Tuning a nanobody against ACR

The target is ACR, from Bacillota: MKWSRAELLQADKQTIDFTDTIAFDPAAFAKMHQIRGLQDVTVSGNIHYDTASERVFADLDIEGVMIVPCSITLEDVEYDFHTKSLEVFSFDKTEDEDVHEVKGDVVELLPVIFQLILMEVPLKVVKEGIKEYPKGDGWEVVKEEDYTKSKNDDIDPRLAKLKEFKLED

The starting nanobody, numbered sequentially rather than by an antibody scheme, is: QVQLVESGGGLVQAGGTLKLSCAASGSIAGMHELAWYRQAPGKQRELVASISRGGGTDYADSVKGRFTISKDNAENTLYLRMNSLKPEDTAVYYCKAADAYPGYFILYWGQGTQVTVSS

Folding the sequences together gives this model.
Amino acid sequence: MKWSRAELLQADKQTIDFTDTIAFDPAAFAKMHQIRGLQDVTVSGNIHYDTASERVFADLDIEGVMIVPCSITLEDVEYDFHTKSLEVFSFDKTEDEDVHEVKGDVVELLPVIFQLILMEVPLKVVKEGIKEYPKGDGWEVVKEEDYTKSKNDDIDPRLAKLKEFKLED
Amino acid sequence: QVQLVESGGGLVQAGGTLKLSCAASGSIAGMHELAWYRQAPGKQRELVASISRGGGTDYADSVKGRFTISKDNAENTLYLRMNSLKPEDTAVYYCKAADAYPGYFILYWGQGTQVTVSS
């Protein structure tokens, strides 16, 4: 997923079409809290050198599966994602924050692709079929329907149970 | 994980005023709902007042016109101003925060603060 300026200039119409499957090293996620892995990542699109603007345009279509922690149980959840972006590169220094500066003469898509994927990581995700709700000192998890039901009543049986646990601390 | 700590309870004579505070260890701005509950000796815990994320409030009939719930998102603090206190208001007062997730809520509870209203 990288091309030199010379390769782009020599390409037909200064455009290279691509479709790649990308494997990410598990070590890339070792220090991240919000994502644990990526699977089945496919990137397609084209890269074009525009001689008028002297900039490189990468039209990206990215899809795959994230491995993210459940917001409630911290168990792994497979989360499908699909995103498209137009990314712009310059071989010269630029003050434009929307343009990627290229060091040297080679455009590398993988760092930008990784950044785009990280932007798709959900803030809150919940594993399906939770059987046993976690609880702790001063907090509990309840289903949405149970919470709505308890709001209509003066008494919540789950609150009484939790308060006994909290008082023991 | 959010911790809630109540303060401002104490002994007060009937007709008096108290202001309860609930300090949160994290942001309350995104909470689906914040509330005050109370539990009198020998009674079940009851809702006193609630405030939604959008600022909508609700009160138990027994406290309407006397109590005011409010919040300060910048200070991560929930308040209950209690006016015209009655001996029947004597209870342990608890702060609750409800954080919304897809299909679920996480509920956080404080340890409570005692309010005693003497006749």

None of these binders has been made or tested, so every structure and outcome is computed rather than measured.

Could changing aspartate 99 to phenylalanine, tyrosine 104 to glutamate and leucine 107 to tyrosine, all in the binder's CDR3 loop, tighten its hold on the target? No, the predicted hold is looser, with no reliable pose. Originally Asp99 forms a salt bridge with target Lys124, Tyr104 nestles among target residues including Ile72, Val126, Tyr133 and Val141, and Leu107 lies along a target strand. Removing a charge pair and putting an acid on a greasy patch are both plausible costs. The starting design remains the incumbent, the best so far.

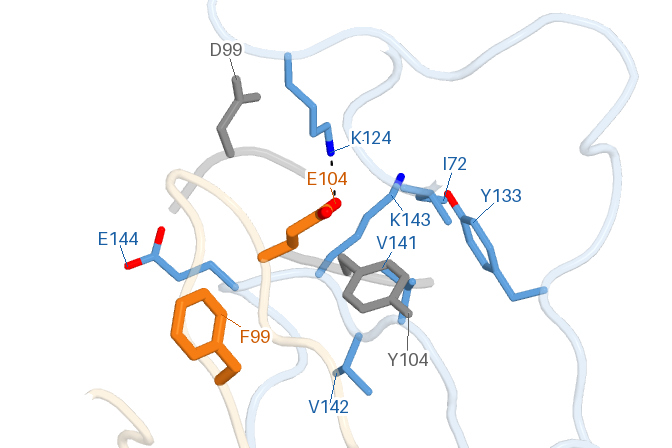
Tyrosine 104 to glutamate and aspartate 99 to phenylalanine near target Ile72, Lys124 and Tyr133, with old side chains gray, new ones orange and target residues blue. In every panel, a dashed line is a polar contact in that particular model; the text follows the consensus of the predictions, so the two can differ.

Should we expect a boost in binding from glycine 56 to serine, aspartate 99 to tyrosine and leucine 107 to asparagine? No, expect a decline, and again no dependable pose emerges. Gly56, in CDR2, has no lasting target contact to lose. However, tyrosine cannot replace the charge of Asp99, and polar asparagine seems a poor substitute for a leucine resting on target Val142 and Tyr147.

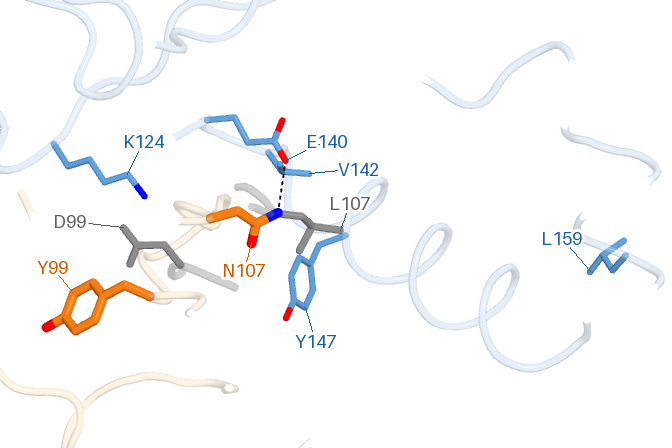
Leucine 107 to asparagine and aspartate 99 to tyrosine, with target Lys124, Glu140, Val142 and Tyr147.

Do serine 52 to threonine, glycine 56 to isoleucine, aspartate 58 to asparagine and glycine 103 to arginine undermine what the incumbent does well? No, they are predicted to build on it, and all are carried forward. In CDR3, Arg103 keeps glycine's backbone hydrogen bond to target Glu144 and adds a bond to the backbone of target Val126. In CDR2, Thr52 and Ile56 make no steady contact, while Asn58 grazes target Ile155. Target Tyr147 gains packing from binder His32 but loses a hydrogen bond from binder Lys96. Arginine's reach is an appealing explanation, though this step does not isolate it.

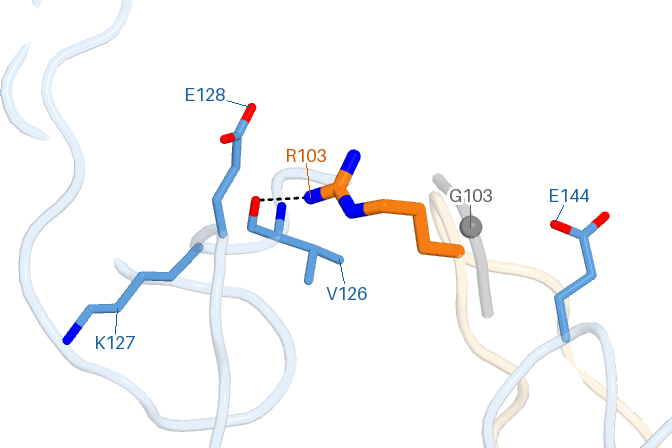
Glycine 103 to arginine beside target Val126, Lys127, Glu128 and Glu144.

Does tyrosine 104 to phenylalanine make the binder stickier? No, it is predicted to be less sticky. Without its hydroxyl, the ring still meets target Ile72, Val126, Tyr133, Val141 and Lys143, but no longer Ile130. So small a difference in contacts does not clearly explain the decline.

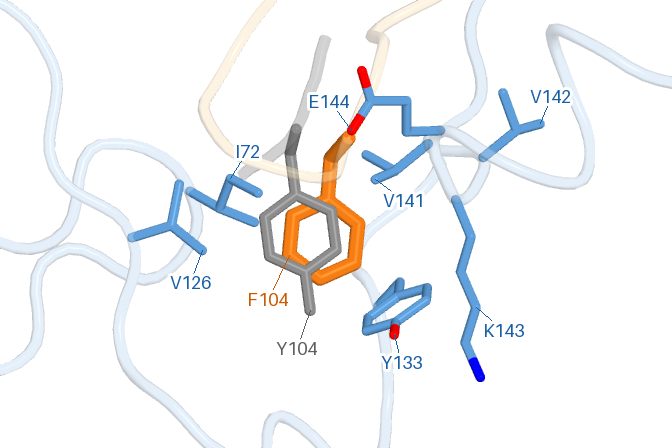
Tyrosine 104 to phenylalanine among target Ile72, Val126, Tyr133, Val141 and Lys143.

Could glutamate 33 to aspartate, isoleucine 56 to glycine and tyrosine 108 to alanine give a tighter hold? Yes, the modelled hold is tighter, and this becomes the incumbent. In CDR1, Asp33 preserves the salt bridge to target Lys151 and the hydrogen bond to target Tyr147, and now leans on Tyr147 instead of Lys151. Position 56 stays out of contact, and Ala108 only brushes target Trp139, where tyrosine used to pack. Binder Lys96 regains its bond to Tyr147, while His32 loses its packing there and Gln1 its bond to Trp139. The shorter acid may fit the target's helix better, but the credit belongs to the set.

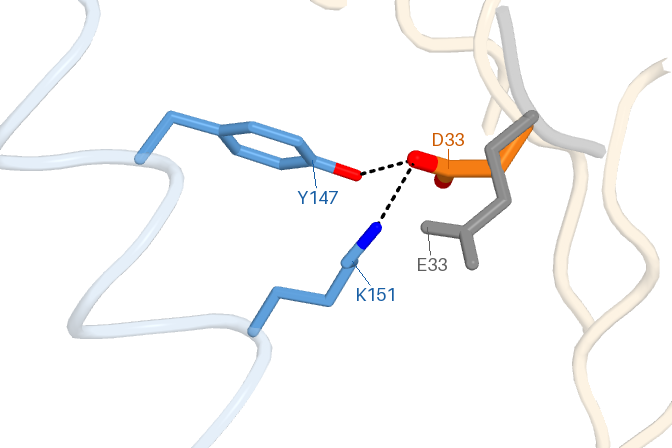
Glutamate 33 to aspartate, with target Tyr147 and Lys151.

Is a boost in binding likely from tyrosine 101 to alanine, proline 102 to phenylalanine and phenylalanine 105 to proline? No, expect a steep decline, with no trustworthy pose. In the incumbent, Tyr101 covers target Ser71, Lys124 and Val126, and Pro102 also touches Val126. Phe105 packs against target Glu144 and Tyr147 and pairs its backbone with target Val142. Proline has no amide hydrogen to donate, so it may break that pairing, while alanine gives up most of Tyr101's surface.

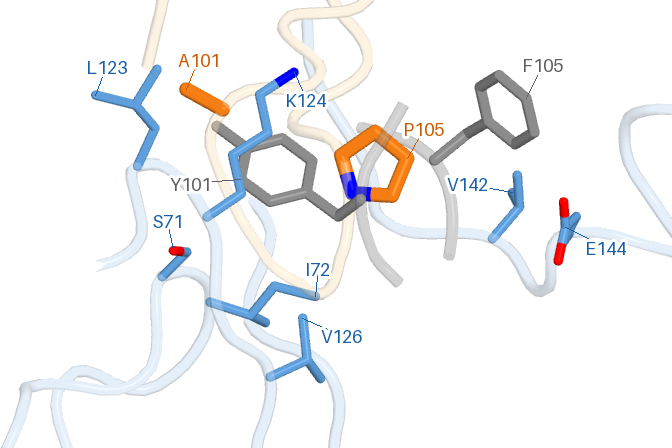
Phenylalanine 105 to proline and tyrosine 101 to alanine, overlaid on the incumbent's pose near target Ser71, Lys124, Val126 and Val142.

Do tyrosine 104 to phenylalanine, leucine 107 to tyrosine and alanine 108 to glycine undermine the incumbent's strengths? Yes, predicted binding suffers badly, and the binder has no convincing placement. Phe104 was already unfavorable alone. In addition, a bulky ring replaces Leu107, whose backbone bonds to target Glu140, and a flexible glycine next door may loosen that same stretch.

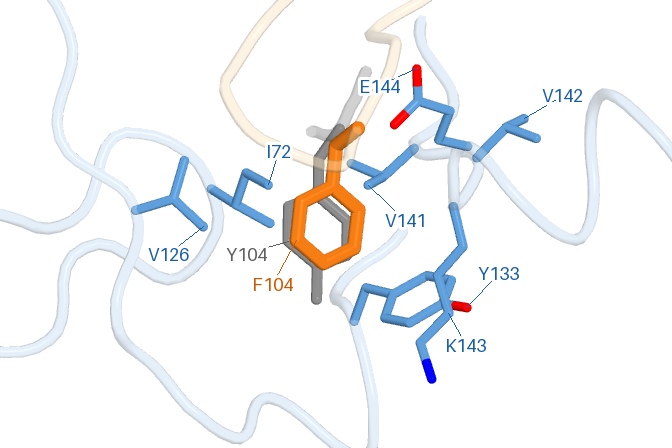
Tyrosine 104 to phenylalanine, with target Ile72, Val126, Tyr133 and Val141.

Do aspartate 33 to glutamate, alanine 100 to serine, tyrosine 101 to lysine and arginine 103 to glycine make the binder stickier? No, it is computed to be far less sticky, without a settled pose. Glu33 and Gly103 both worked in the starting pose, although glycine forfeits arginine's reach to target Val126 and Glu128. Suspicion also falls on the new pair: Ala100 bonds through its backbone to target Lys124, and Lys101 would bring a like charge close to that lysine.

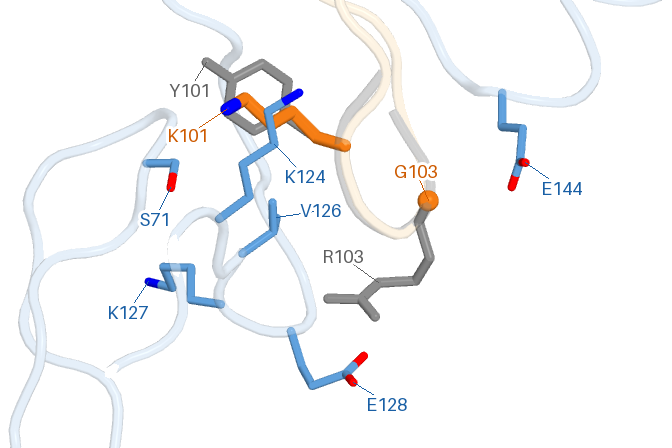
Arginine 103 to glycine and tyrosine 101 to lysine, overlaid on the incumbent's pose beside target Lys124, Val126, Glu128 and Glu144.

Could tyrosine 104 to valine tighten the hold? Yes, a tighter hold is predicted, and valine is kept. The smaller residue gives up target Ile72, Val126, Ile130 and Lys143, retains Tyr133 and Val141, and picks up Val142. Meanwhile binder Ile106 comes to rest on Ile72. Valine branches close to the backbone and favors an extended chain, so it may suit pairing with the target's strand better than either aromatic residue. It also shows that touching Ile130 is dispensable.

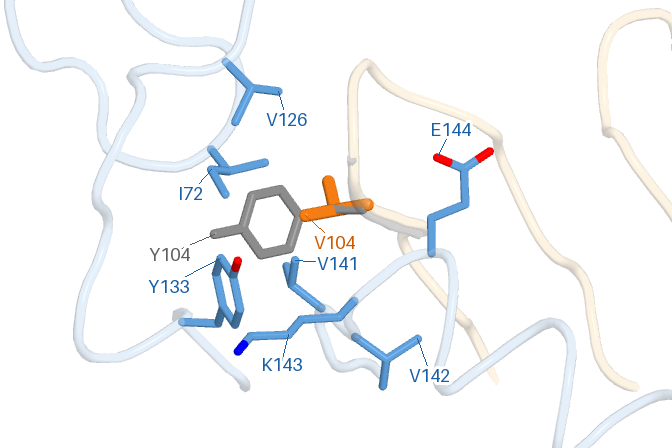
Tyrosine 104 to valine amid target Ile72, Tyr133, Val141 and Val142.

Should we expect tyrosine 101 to arginine to boost binding? No, expect a sharp decline. Arginine still lies against target Lys124 and Val126, but leaves Ser71 and puts its positive charge near the lysine's. The binder's neighboring grip on Lys124 unravels: Asp99 loses its salt bridge, Ala100 its backbone bond and Pro102 its packing. With only one mutation involved, charge repulsion is a reasonable inference.

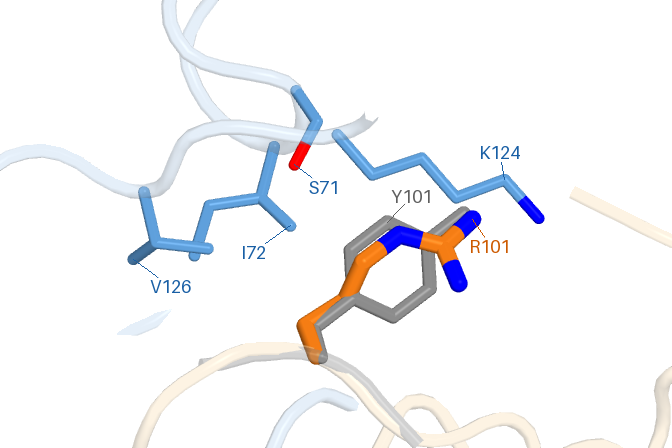
Tyrosine 101 to arginine next to target Ser71, Ile72, Lys124 and Val126.

Does valine 104 to isoleucine undermine what the incumbent does well? No, it keeps pace in the prediction, and valine stays. Isoleucine holds on to target Tyr133 and Val141 and trades Val142 for Ile72 and Val126. It branches as valine does, which supports the idea that shape near the backbone matters more here than reach.

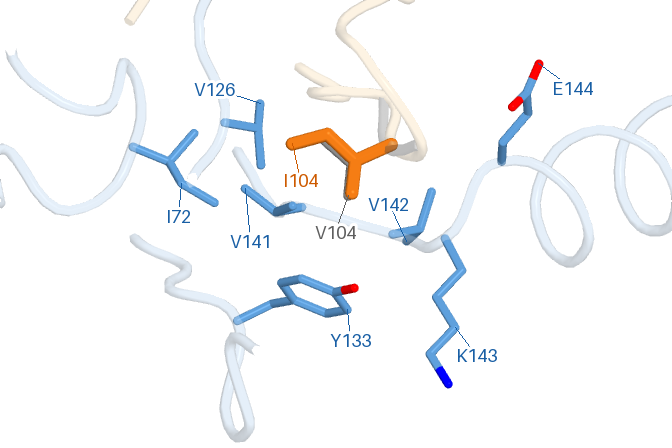
Valine 104 to isoleucine, with target Ile72, Val126, Tyr133, Val141 and Val142.

Do alanine 100 to proline, arginine 103 to lysine and leucine 107 to tryptophan make the binder stickier? No, the modelled binder is much less sticky. All three positions keep their backbone bonds, and Lys103 swaps arginine's bond to target Val126 for a salt bridge with target Glu128. But Trp107 stops packing on target Glu140, and the pose shifts. Binder Ile106 and Gln111 find target Trp139 and Asp137, respectively, while framework residues Tyr37 and Leu47 lose target Asp154. The new contacts apparently do not repay that loss.

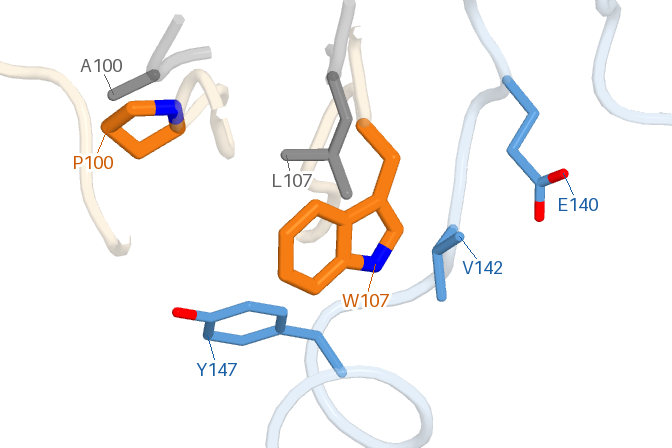
Leucine 107 to tryptophan and alanine 100 to proline, with target Glu140, Val142 and Tyr147.

Could phenylalanine 105 to tyrosine give the binder a firmer hold? No, the predicted hold stays similar, so the incumbent stands. Either ring packs on target Glu144 and Tyr147, with the same backbone bond to target Val142. The added hydroxyl seems to be tolerated without finding a partner.

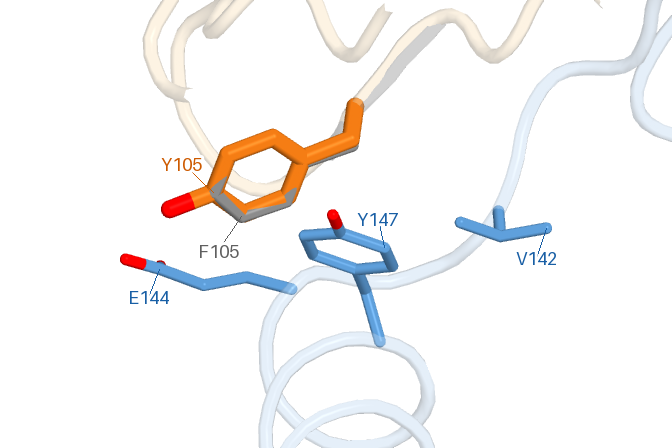
Phenylalanine 105 to tyrosine against target Val142, Glu144 and Tyr147.

Should we expect a boost from aspartate 33 to glutamate, asparagine 58 to aspartate, aspartate 99 to arginine and valine 104 to tyrosine? No, expect a large drop, with no reliable pose. Glu33, Asp58 and Tyr104 restore starting residues, undoing parts of earlier gains and placing an acid where Asn58 meets target Ile155. Arg99 is the newcomer and a natural suspect, since it would turn attraction to target Lys124 into repulsion.

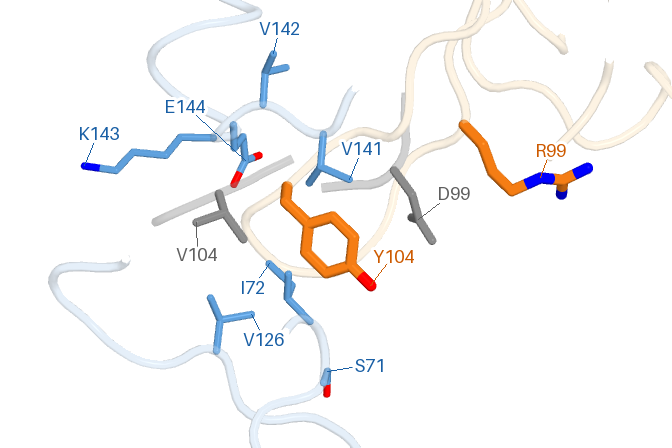
Valine 104 to tyrosine and aspartate 99 to arginine, with target Ser71, Ile72, Val126, Val141 and Val142.

Does asparagine 58 to histidine undermine the incumbent's grip? No, it is predicted to keep pace, and asparagine is retained. Both side chains rest on target Ile155, suggesting that this CDR2 contact accepts polar residues of somewhat different shapes.

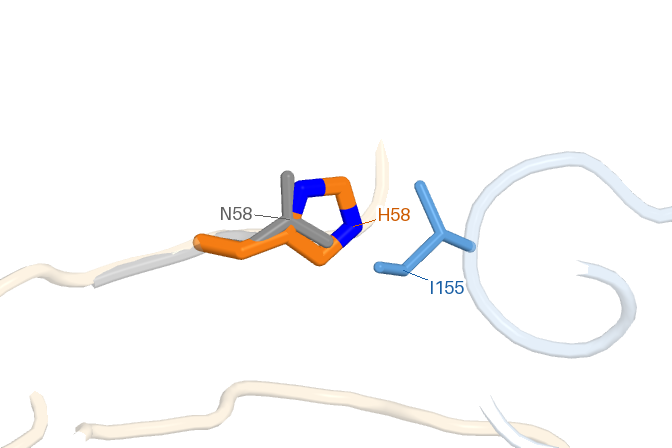
Asparagine 58 to histidine beside target Ile155.

Do asparagine 58 to leucine, alanine 98 to methionine, arginine 103 to lysine and alanine 108 to leucine make the binder stickier? No, it is predicted to be far less sticky. Leu58 drifts off target Ile155, Lys103 lacks the bond to target Val126, and Leu108 still only skims target Gly138 and Trp139. Met98 keeps target Tyr147 and reaches Phe165, while binder Thr52 and Tyr101 pick up target Glu168 and Ile72, respectively. Yet the framework again lets go of target Asp154. Both variants with Lys103 share that loss, though neither isolates its cause.

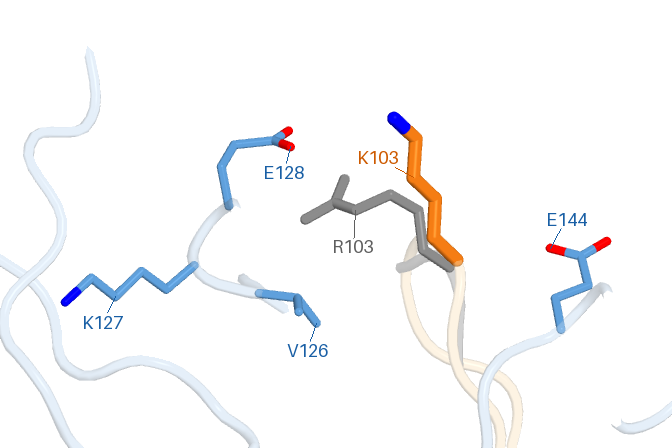
Arginine 103 to lysine near target Val126, Lys127, Glu128 and Glu144.

Could histidine 32 to lysine, aspartate 33 to methionine, arginine 103 to valine and leucine 107 to tyrosine tighten the hold? No, the computed hold is much looser, and the pose is uncertain. Methionine cannot sustain Asp33's salt bridge with target Lys151, and Lys32 adds a like charge where histidine only grazed that lysine. Valine cannot make arginine's side-chain bond to target Val126, and Tyr107 may crowd the target's strand. Any of these could contribute.

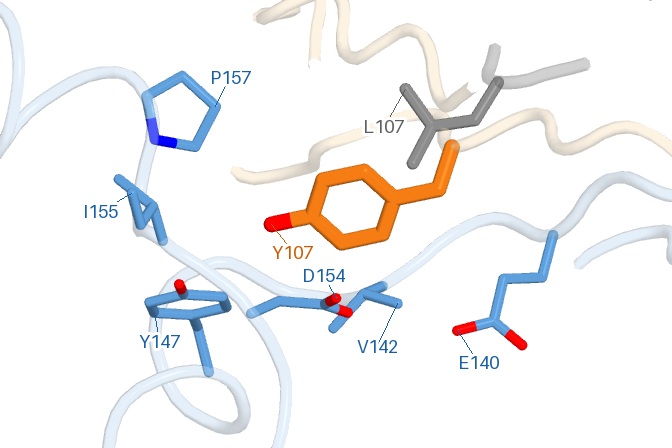
Leucine 107 to tyrosine, with target Glu140, Val142, Tyr147 and Asp154.

Is alanine 100 to tyrosine likely to boost binding? No, expect a decline. Tyr100 keeps the backbone bond to target Lys124 and adds packing and a hydrogen bond with target Glu144, but binder Val104 loses touch with target Val142. The bulky ring may nudge CDR3 out of its best fit, although the contacts alone leave this uncertain.

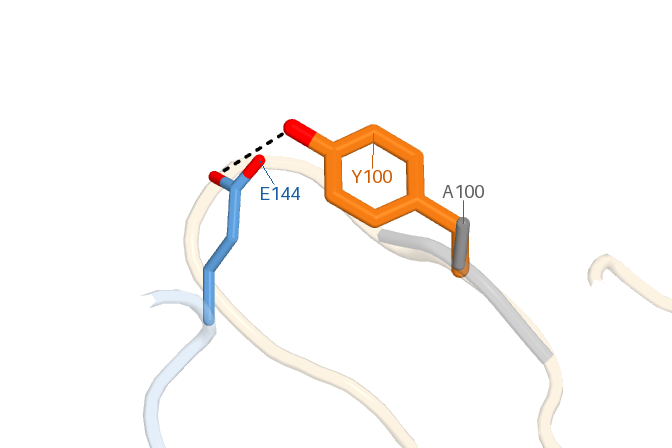
Alanine 100 to tyrosine beside target Glu144.

The best design overall carries glutamate 33 to aspartate, serine 52 to threonine, aspartate 58 to asparagine, glycine 103 to arginine, tyrosine 104 to valine and tyrosine 108 to alanine. It is predicted to bind far better than the start, with a confidently modelled interface: QVQLVESGGGLVQAGGTLKLSCAASGSIAGMHDLAWYRQAPGKQRELVASITRGGGTNYADSVKGRFTISKDNAENTLYLRMNSLKPEDTAVYYCKAADAYPRVFILAWGQGTQVTVSS

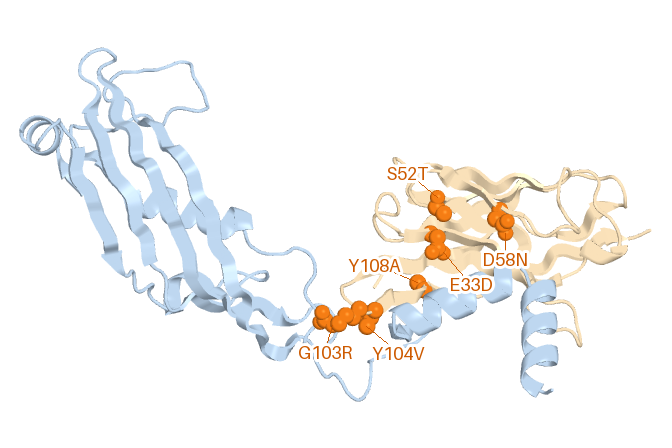
The final complex, with the target pale blue, the binder pale orange and side chains that differ from the start as orange spheres.

What, then, does ACR want from a binder? The predictions favor a CDR3 that runs along the target's strand, with the backbones of binder Arg103, Phe105 and Leu107 bonding to target Glu144, Val142 and Glu140, and framework Trp109 continuing to Gly138. Along this stretch they favor arginine at 103, a compact branched residue such as valine or isoleucine at 104, phenylalanine or tyrosine at 105 and leucine at 107. Alanine suffices at 108.

On either side, the predictions favor acids facing the target's lysines: binder Asp99 at Lys124, supported by a small Ala100 and an uncharged Tyr101, and binder Asp33 at Lys151. Binder Asp33, Lys96 and Ala98 gather around target Tyr147, framework Tyr37 and Leu47 hold target Asp154, and asparagine or histidine at 58 covers target Ile155.

The clearest things to avoid, by these predictions, are positive charge near target Lys124 and aromatic bulk at binder positions 100 and 104. Replacing Asp99 or Leu107, or putting proline at 105, also looks unfavorable, though those mutations were only tried in combination with others. New contacts seem to help only when the existing ones stay seated.